Design review of a minibinder against a Companilactobacillus pentapeptide repeat protein

The binder covered a patch of loops on its target, a pentapeptide repeat-containing protein from Companilactobacillus. This surface mixed small residues such as glycine, alanine and serine with aromatic rings, polar amides and acidic side chains. The structures and binding effects described here may be plausible, but all were computed and none was measured.

Target sequence: MNEPIETIIDQTLNMNEIEDGYYYKGCHFKSYGDSMNYTDITFDHCDFEQTDFSRVSFGNVEWHHSQLAGSDFSQSNWYNCKISSMQLSGADFNNTYFKNTDFRDCKMPYANFTESRFEKIGFINCDLNGSFFQALKVKKNISFAGSILTEANFSETRLKGFDFKESEFETITISPELARGLVVNQYQAAILIGLFGIKVE

Starting binder, 83 residues: GLTEAERRANQRQYQEFYKEAGRKFVDLEDAPDLEKAYEKIMKLIEEWEKKAPKNNEQARSSLAKMRKKVEDFAEERRRRERQ

Structure prediction before any mutation:
Amino acid sequence: MNEPIETIIDQTLNMNEIEDGYYYKGCHFKSYGDSMNYTDITFDHCDFEQTDFSRVSFGNVEWHHSQLAGSDFSQSNWYNCKISSMQLSGADFNNTYFKNTDFRDCKMPYANFTESRFEKIGFINCDLNGSFFQALKVKKNISFAGSILTEANFSETRLKGFDFKESEFETITISPELARGLVVNQYQAAILIGLFGIKVE
Amino acid sequence: GLTEAERRANQRQYQEFYKEAGRKFVDLEDAPDLEKAYEKIMKLIEEWEKKAPKNNEQARSSLAKMRKKVEDFAEERRRRERQ
């Protein structure tokens, strides 16, 4: 980890004052900004009045311990980002591109990744209850290790190369005709058999 | 049955509901006034229950599960705050 250009602690700032290469800790960001690109920034324990980040690009961004529930990240791009300990309930990542980006220890129930493109992404120890992973295009590794996928929806997503063994779910939606190659554990297999109308007693 | 366009439109509508419900559930977790936050999210759920297509049992089941999740969370928080 390289030293930031500047560290800003416990300030109230306008979104347009965010600078590339800066570390922001405990800051409150007012108003909406005009930037469509955030690069080499760390946000740690920050809060934001802006809730629309659609079409914005994030490169080498770290976002930690912050709340963005229900925010709009649709059609955004994420390159080499680390997102951790976030509240992202209902956050909208529809049609978003992720490359070499991880979500760790995030609360993301009902987060929407429909039609997104994934090129090496992890959801590690995340709450993904009820989240939407429909019609994904996955080019490289995807991980859900330690995550909760109960009621998650993977319909229309080809599941070859997916591994759910280290995740948990009580229910899940998949397209059975696209499930070839999916790896599950024995408990999960019993759940998936029910999707074919087979009873497990 | 629904056309593909109708299914996609219904799905977008449900995703918008869950986006808004996500924000209100966060408010419920952290609200100083639990009952006020609870009322707001329950009102949203009720509005959605009125809009849900009668022939879509999966959508109605999902709304019922969300209602129960919210109710259980509120009961657990009330119990803790009494102690």

Helix 1 of the binder supplied most of the starting interface. Its Gln15 hydrogen-bonded to target Thr114 and rested against target Phe132, while its Tyr18 lay against target Tyr110 and Phe132. Binder Lys19 formed salt bridges with target Asp72 and Asp92, and binder Arg23, Val26 and Glu29 continued the contact along the helix. Helix 3 contributed Met66 and Lys69. Every swap was made in the binder and judged against the current lead, initially the starting design.

Round 1 swapped glycine 22 to asparagine, valine 26 to tryptophan and lysine 65 to arginine, and predicted affinity was lower. Binder Gly22 had grazed target Ala69, Ser89 and Gly90, binder Val26 had sat against target Gln67 and Gln87, and binder Lys65 had just reached target Glu151. The variant could not be placed reliably, so its contacts were unknown. All the new side chains were larger, which made crowding a possible cause.

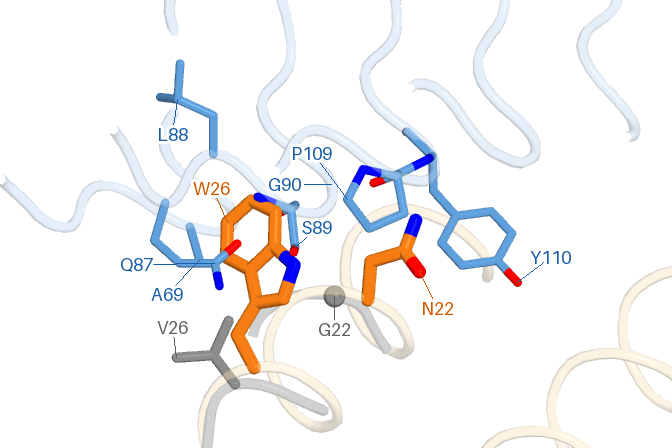
Valine 26 to tryptophan and glycine 22 to asparagine laid onto the earlier pose, with old side chains gray, new ones orange and target residues, including Gln87, Ser89 and Tyr110, blue. The close-ups each come from a single predicted structure, whose polar contacts are dashed; the discussion ignores those that don't recur across predictions.

In round 2, glutamine 15 to serine with arginine 23 to alanine was disfavored by the calculation. Binder Arg23 had touched target Gly70 and hydrogen-bonded to its backbone, a bond that an alanine side chain cannot make. Serine was probably too short to replace the glutamine against target Thr114 and Phe132. No dependable model of the complex emerged to confirm either loss.

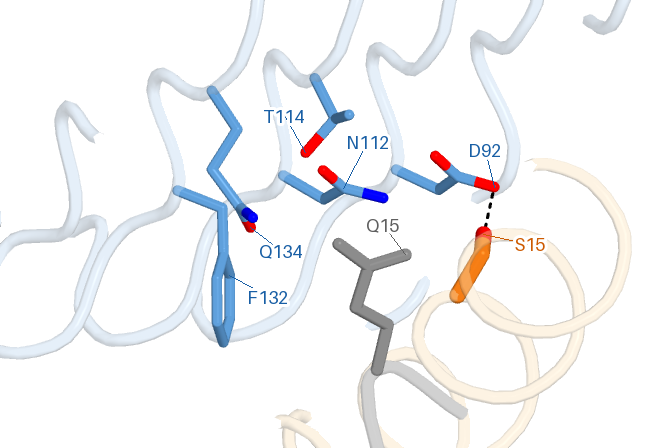
Glutamine 15 to serine beside target Asn112, Thr114 and Phe132.

Round 3 paired lysine 19 to methionine with glycine 22 to arginine and was predicted to destabilize the complex. Methionine kept much of lysine's length but lacked the charge that complemented target Asp72 and Asp92. Arginine added a long side chain where the helix had passed close to target Gly90. Either could have contributed, and the new binding geometry was uncertain.

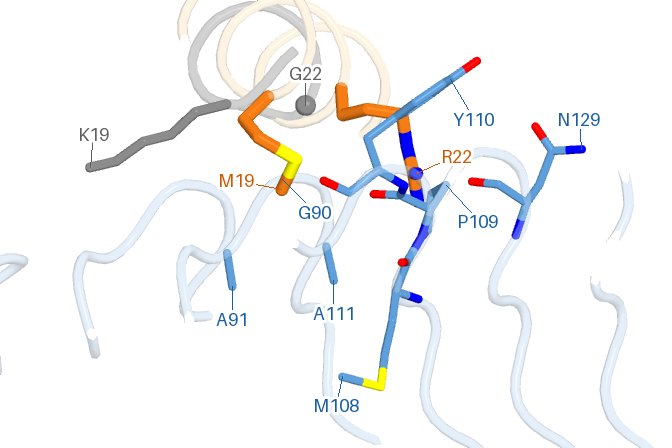
Glycine 22 to arginine and lysine 19 to methionine overlaid on the earlier pose, near target Gly90, Pro109 and Tyr110.

Tyrosine 18 to phenylalanine, arginine 23 to phenylalanine and methionine 66 to isoleucine, in round 4, were expected to reduce affinity. Binder Tyr18 and Met66 had both leaned on target Tyr110. The swaps removed a hydroxyl, replaced a flexible chain with a branched one and gave up the hydrogen bond to target Gly70. Without a trustworthy placement, these effects could not be separated.

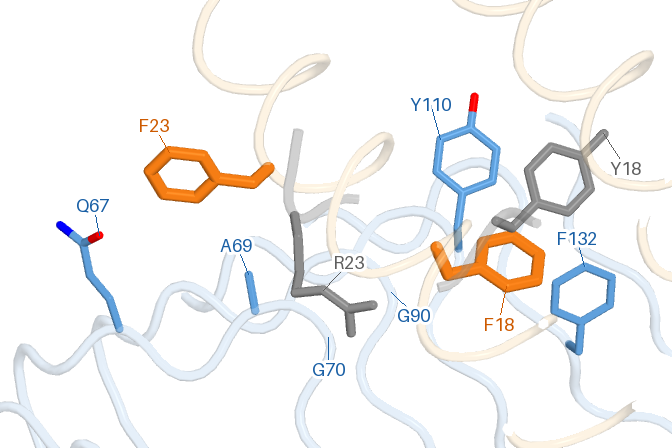
Tyrosine 18 and arginine 23, each changed to phenylalanine, with target Gly70, Tyr110 and Phe132.

Round 5 tried arginine 23 to threonine and glutamate 29 to serine, which the calculation disfavored. Binder Glu29 had formed a salt bridge with target Lys107. Both replacements were short and neutral, so they may have fallen short of target Gly70 and Lys107, although their actual contacts were unresolved.

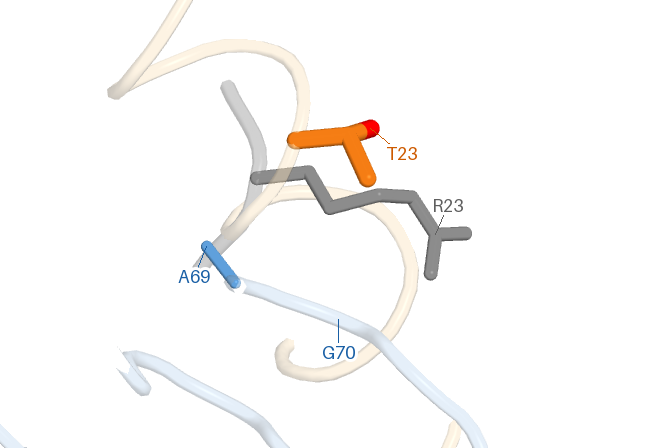
Arginine 23 to threonine next to target Ala69 and Gly70.

For round 6, glycine 22 to threonine and lysine 65 to histidine, predicted affinity was lower. Both original residues had made only glancing contact, yet the variant found no convincing position on the target. Threonine branches close to the backbone and may have been too bulky beside target Ser89 and Gly90. Histidine, mostly neutral, would also have offered less attraction to target Glu151.

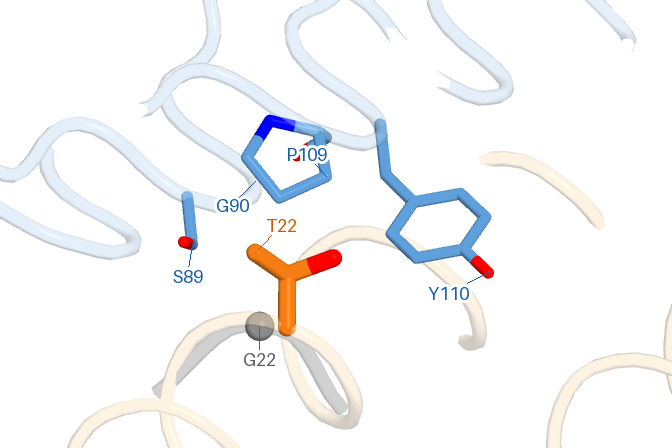
Glycine 22 to threonine superimposed on the earlier pose, with target Ser89, Gly90 and Tyr110.

Round 7 combined arginine 23 to tyrosine with lysine 69 to asparagine, and the pair was predicted to destabilize the complex. The arginine had hydrogen-bonded to target Gly70 and the lysine to target Asn129. A rigid ring and a short amide may have been poor substitutes for long, flexible donors, but the modelled complex was too uncertain to tell.

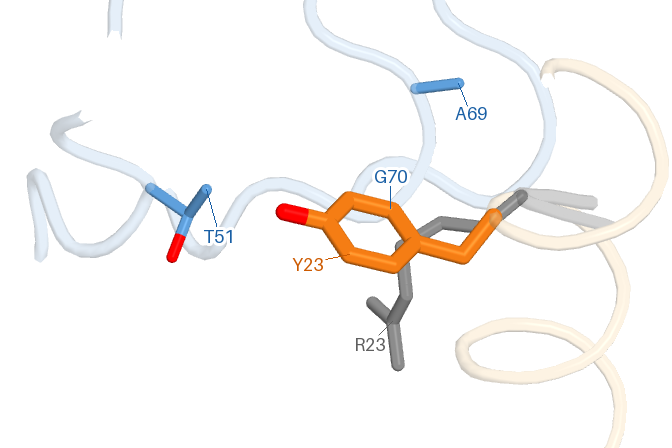
Arginine 23 to tyrosine near target Thr51, Ala69 and Gly70.

The swaps in round 8, tyrosine 18 to lysine and arginine 23 to lysine, were expected to reduce affinity. No reliable arrangement was obtained. The change at binder position 23 preserved charge, whereas that at position 18 removed the ring lying against target Tyr110 and Phe132. Lost aromatic packing seemed the likelier cause, though it was not tested alone.

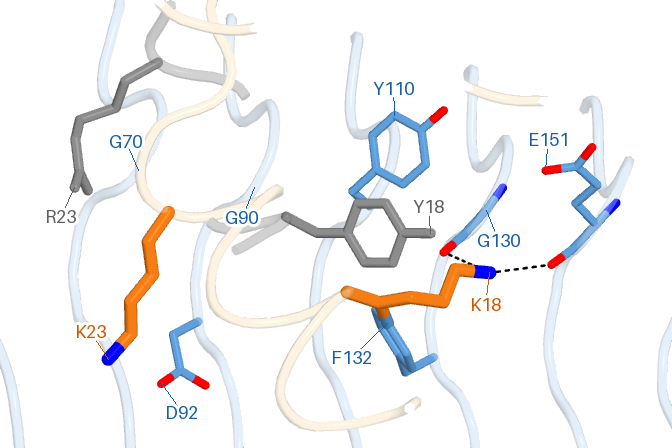
Tyrosine 18 and arginine 23, each changed to lysine, with target Gly70, Tyr110 and Phe132.

Round 9 introduced arginine 23 to histidine, glutamate 29 to aspartate and lysine 69 to serine, and was disfavored by the calculation. The original residues had made polar contacts with target Gly70, Lys107 and Asn129, respectively. Each replacement was shorter, which suggested a loss of reach, but the new contacts could not be established.

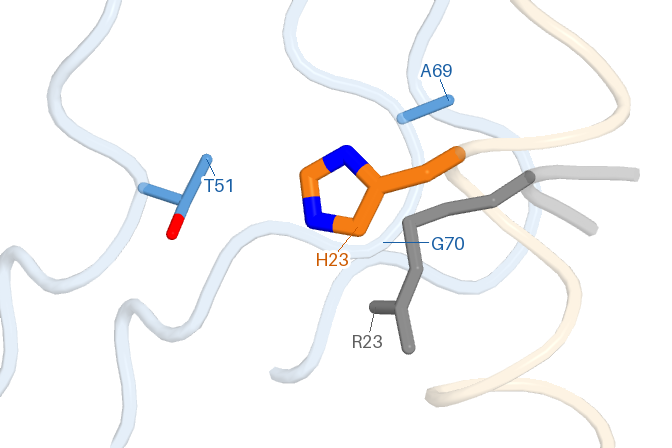
Arginine 23 to histidine alongside target Thr51, Ala69 and Gly70.

With lysine 19 to aspartate and lysine 69 to leucine in round 10, predicted affinity was lower. Aspartate put a negative charge where the binder had faced target Asp72 and Asp92, so repulsion was a reasonable inference even without a settled structure. Leucine also had no side-chain donor for target Asn129. The starting design remained the current lead.

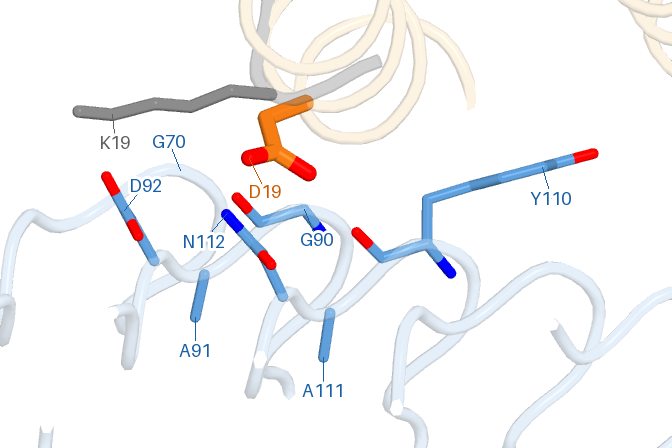
Lysine 19 to aspartate laid onto the earlier pose, near target Gly70, Gly90 and Asp92.

Round 11 swapped glutamine 11 to methionine and arginine 23 to lysine, and was predicted to stabilize the complex. Binder Gln11 had only brushed target Thr114 and Gln134, whereas the methionine settled against target Phe132 and Gln134. Binder Lys23 rested on target Ala69 and gave up arginine's bond to target Gly70, showing that bond to be dispensable here. A flexible, nonpolar chain suits an aromatic face, so methionine was a plausible source of the gain, but neither swap was isolated. Both were carried forward.

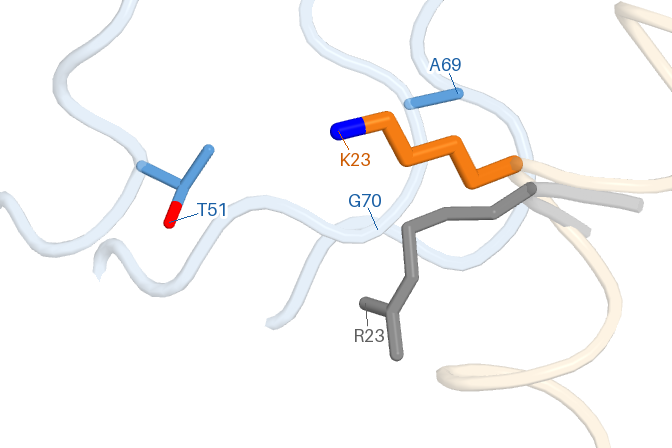
Arginine 23 to lysine beside target Thr51, Ala69 and Gly70.

In round 12, lysine 19 to arginine, glutamate 29 to lysine and methionine 66 to arginine were expected to reduce affinity sharply. In the current lead, binder Lys19 touched target Gly70 while bridging to target Asp72 and Asp92, binder Met66 lay against target Tyr110, and binder Glu29 only skimmed target Gln87 and Lys107. The variant had no credible placement. Arginine's broader tip may have fitted poorly at position 19, or the added charges may have disturbed nonpolar packing and repelled target Lys107. The swaps were dropped.

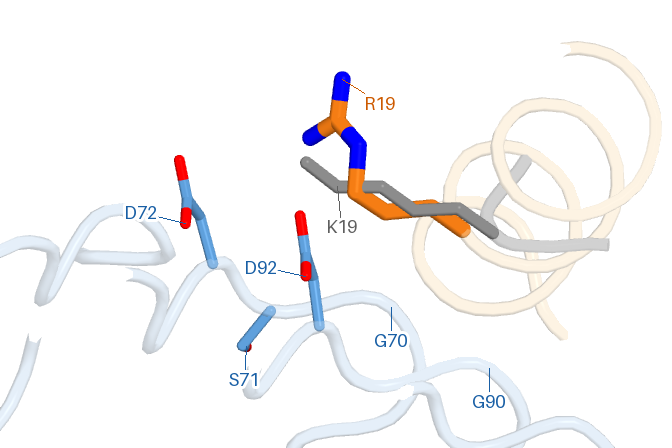
Lysine 19 to arginine with target Gly70, Asp72 and Asp92.

Round 13 brought glutamate 4 to leucine and tyrosine 14 to valine, and predicted affinity was much higher. Binder Glu4 had made no lasting contact, and the leucine just grazed target Glu156. Binder Val14 lay against target Phe132, as the tyrosine had. Elsewhere, binder Arg8 gained a salt bridge with target Glu156, while binder Met11 lost contact with target Gln134. Removing the glutamate may have eased repulsion or freed the arginine, and valine may have fitted more easily against the ring. Both swaps entered the current lead, their separate contributions unknown.

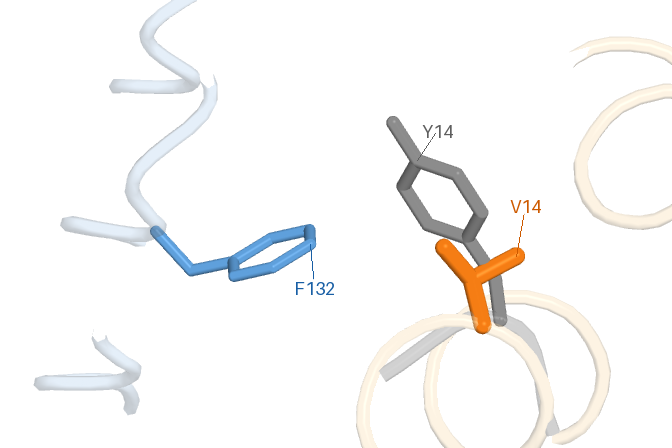
Tyrosine 14 to valine next to target Phe132.

Valine 14 to tryptophan, lysine 19 to tyrosine and glycine 22 to histidine made up round 14, which the calculation strongly disfavored. Tyrosine could not keep the salt bridges to target Asp72 and Asp92, and the other rings added bulk near target Phe132 and Ser89. Lost charge pairing and crowding were both plausible, with no clear bound structure to decide between them. The current lead was unchanged.

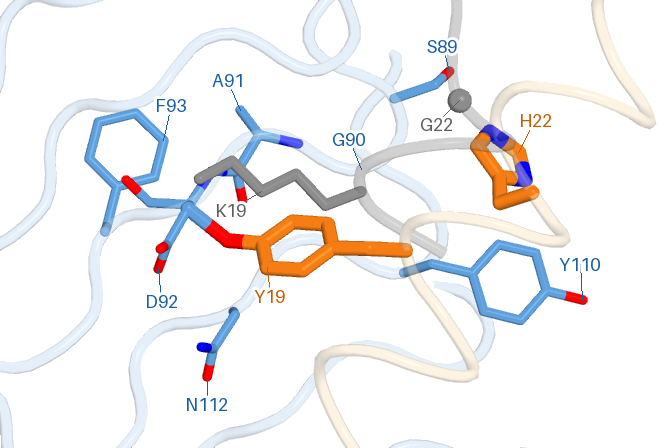
Lysine 19 to tyrosine and glycine 22 to histidine among target Ser89, Gly90, Asp92 and Tyr110.

Round 15 combined glutamine 15 to arginine, glycine 22 to alanine and glutamine 58 to glutamate, and was expected to enhance affinity. Binder Gln15 had by then been hydrogen-bonding to target Asn112, Thr114 and Gln134. Arginine kept only the last of those bonds but lay along target Asn112, Thr114 and Phe132. Binder Ala22 nestled against target Ser89 and Tyr110, suggesting room for a methyl group where larger replacements had appeared only in disfavored variants. Binder position 58 made no persistent contact before or after, and binder Lys69 lost a hydrogen bond it had been making to target Tyr110. Closer packing may have outweighed the lost bonds. All three swaps were kept, with none individually credited.

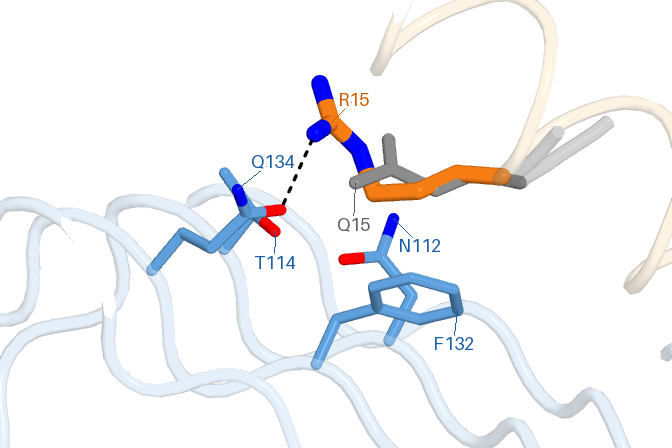
Glutamine 15 to arginine with target Asn112, Thr114, Phe132 and Gln134.

Round 16, lysine 40 to alanine and leucine 44 to valine, left predicted affinity about the same. Both positions sat on binder helix 2, with no sustained target contact in either form. Binder Lys69 regained its hydrogen bond to target Tyr110, and binder Lys19 lost its contact with target Gly70. Neither swap was retained.

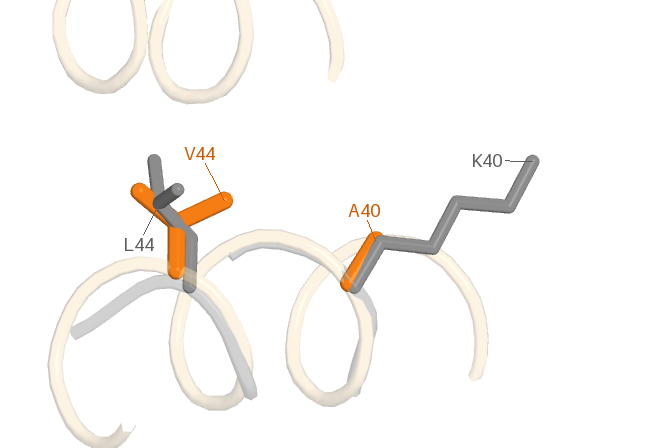
Lysine 40 to alanine and leucine 44 to valine, with no target residue close enough to be drawn.

The best design overall came from round 15 and also carried the swaps of rounds 11 and 13. Its predicted affinity was much higher than that of the start, and its interface was modelled with confidence.

Final binder: GLTLAERRANMRQVREFYKEAAKKFVDLEDAPDLEKAYEKIMKLIEEWEKKAPKNNEEARSSLAKMRKKVEDFAEERRRRERQ

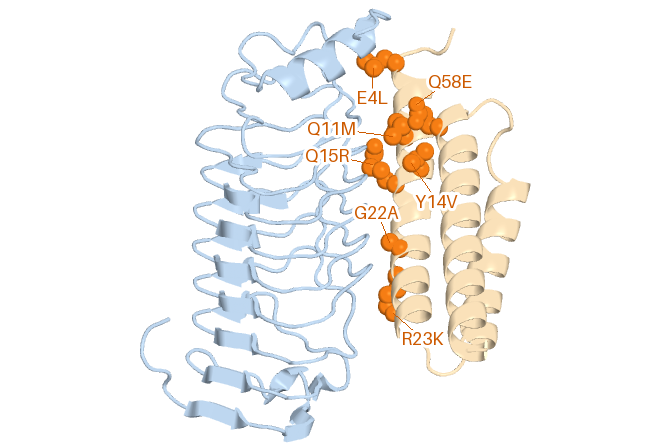
The whole final complex, with the target pale blue, the binder pale orange and side chains that differ from the start as orange spheres.

The predictions favored a binder that covered the target's aromatic rings and met its acids with positive charges. Target Phe132 was contacted by the binder's nonpolar Met11 and Val14, long Arg15 and aromatic Tyr18, and target Tyr110 by binder Tyr18, Ala22 and Met66. The favored charge pairs were binder Lys19 with target Asp72 and Asp92, binder Arg8 with target Glu156, and binder Lys65 with target Glu151. Binder Lys23 and Val26 completed the cover over target Ala69, and the best design had leucine in place of an acid at position 4.

The calculations disfavored binders with anything larger than alanine at position 22, a replacement for lysine at 19, or a short or ring-bearing side chain at 23. Variants that replaced binder Tyr18 or Met66 also had lower predicted affinity, and trimming helix 2 offered no computed gain. Because every round changed several residues, these preferences were inferred from combinations, and none was established by a single swap.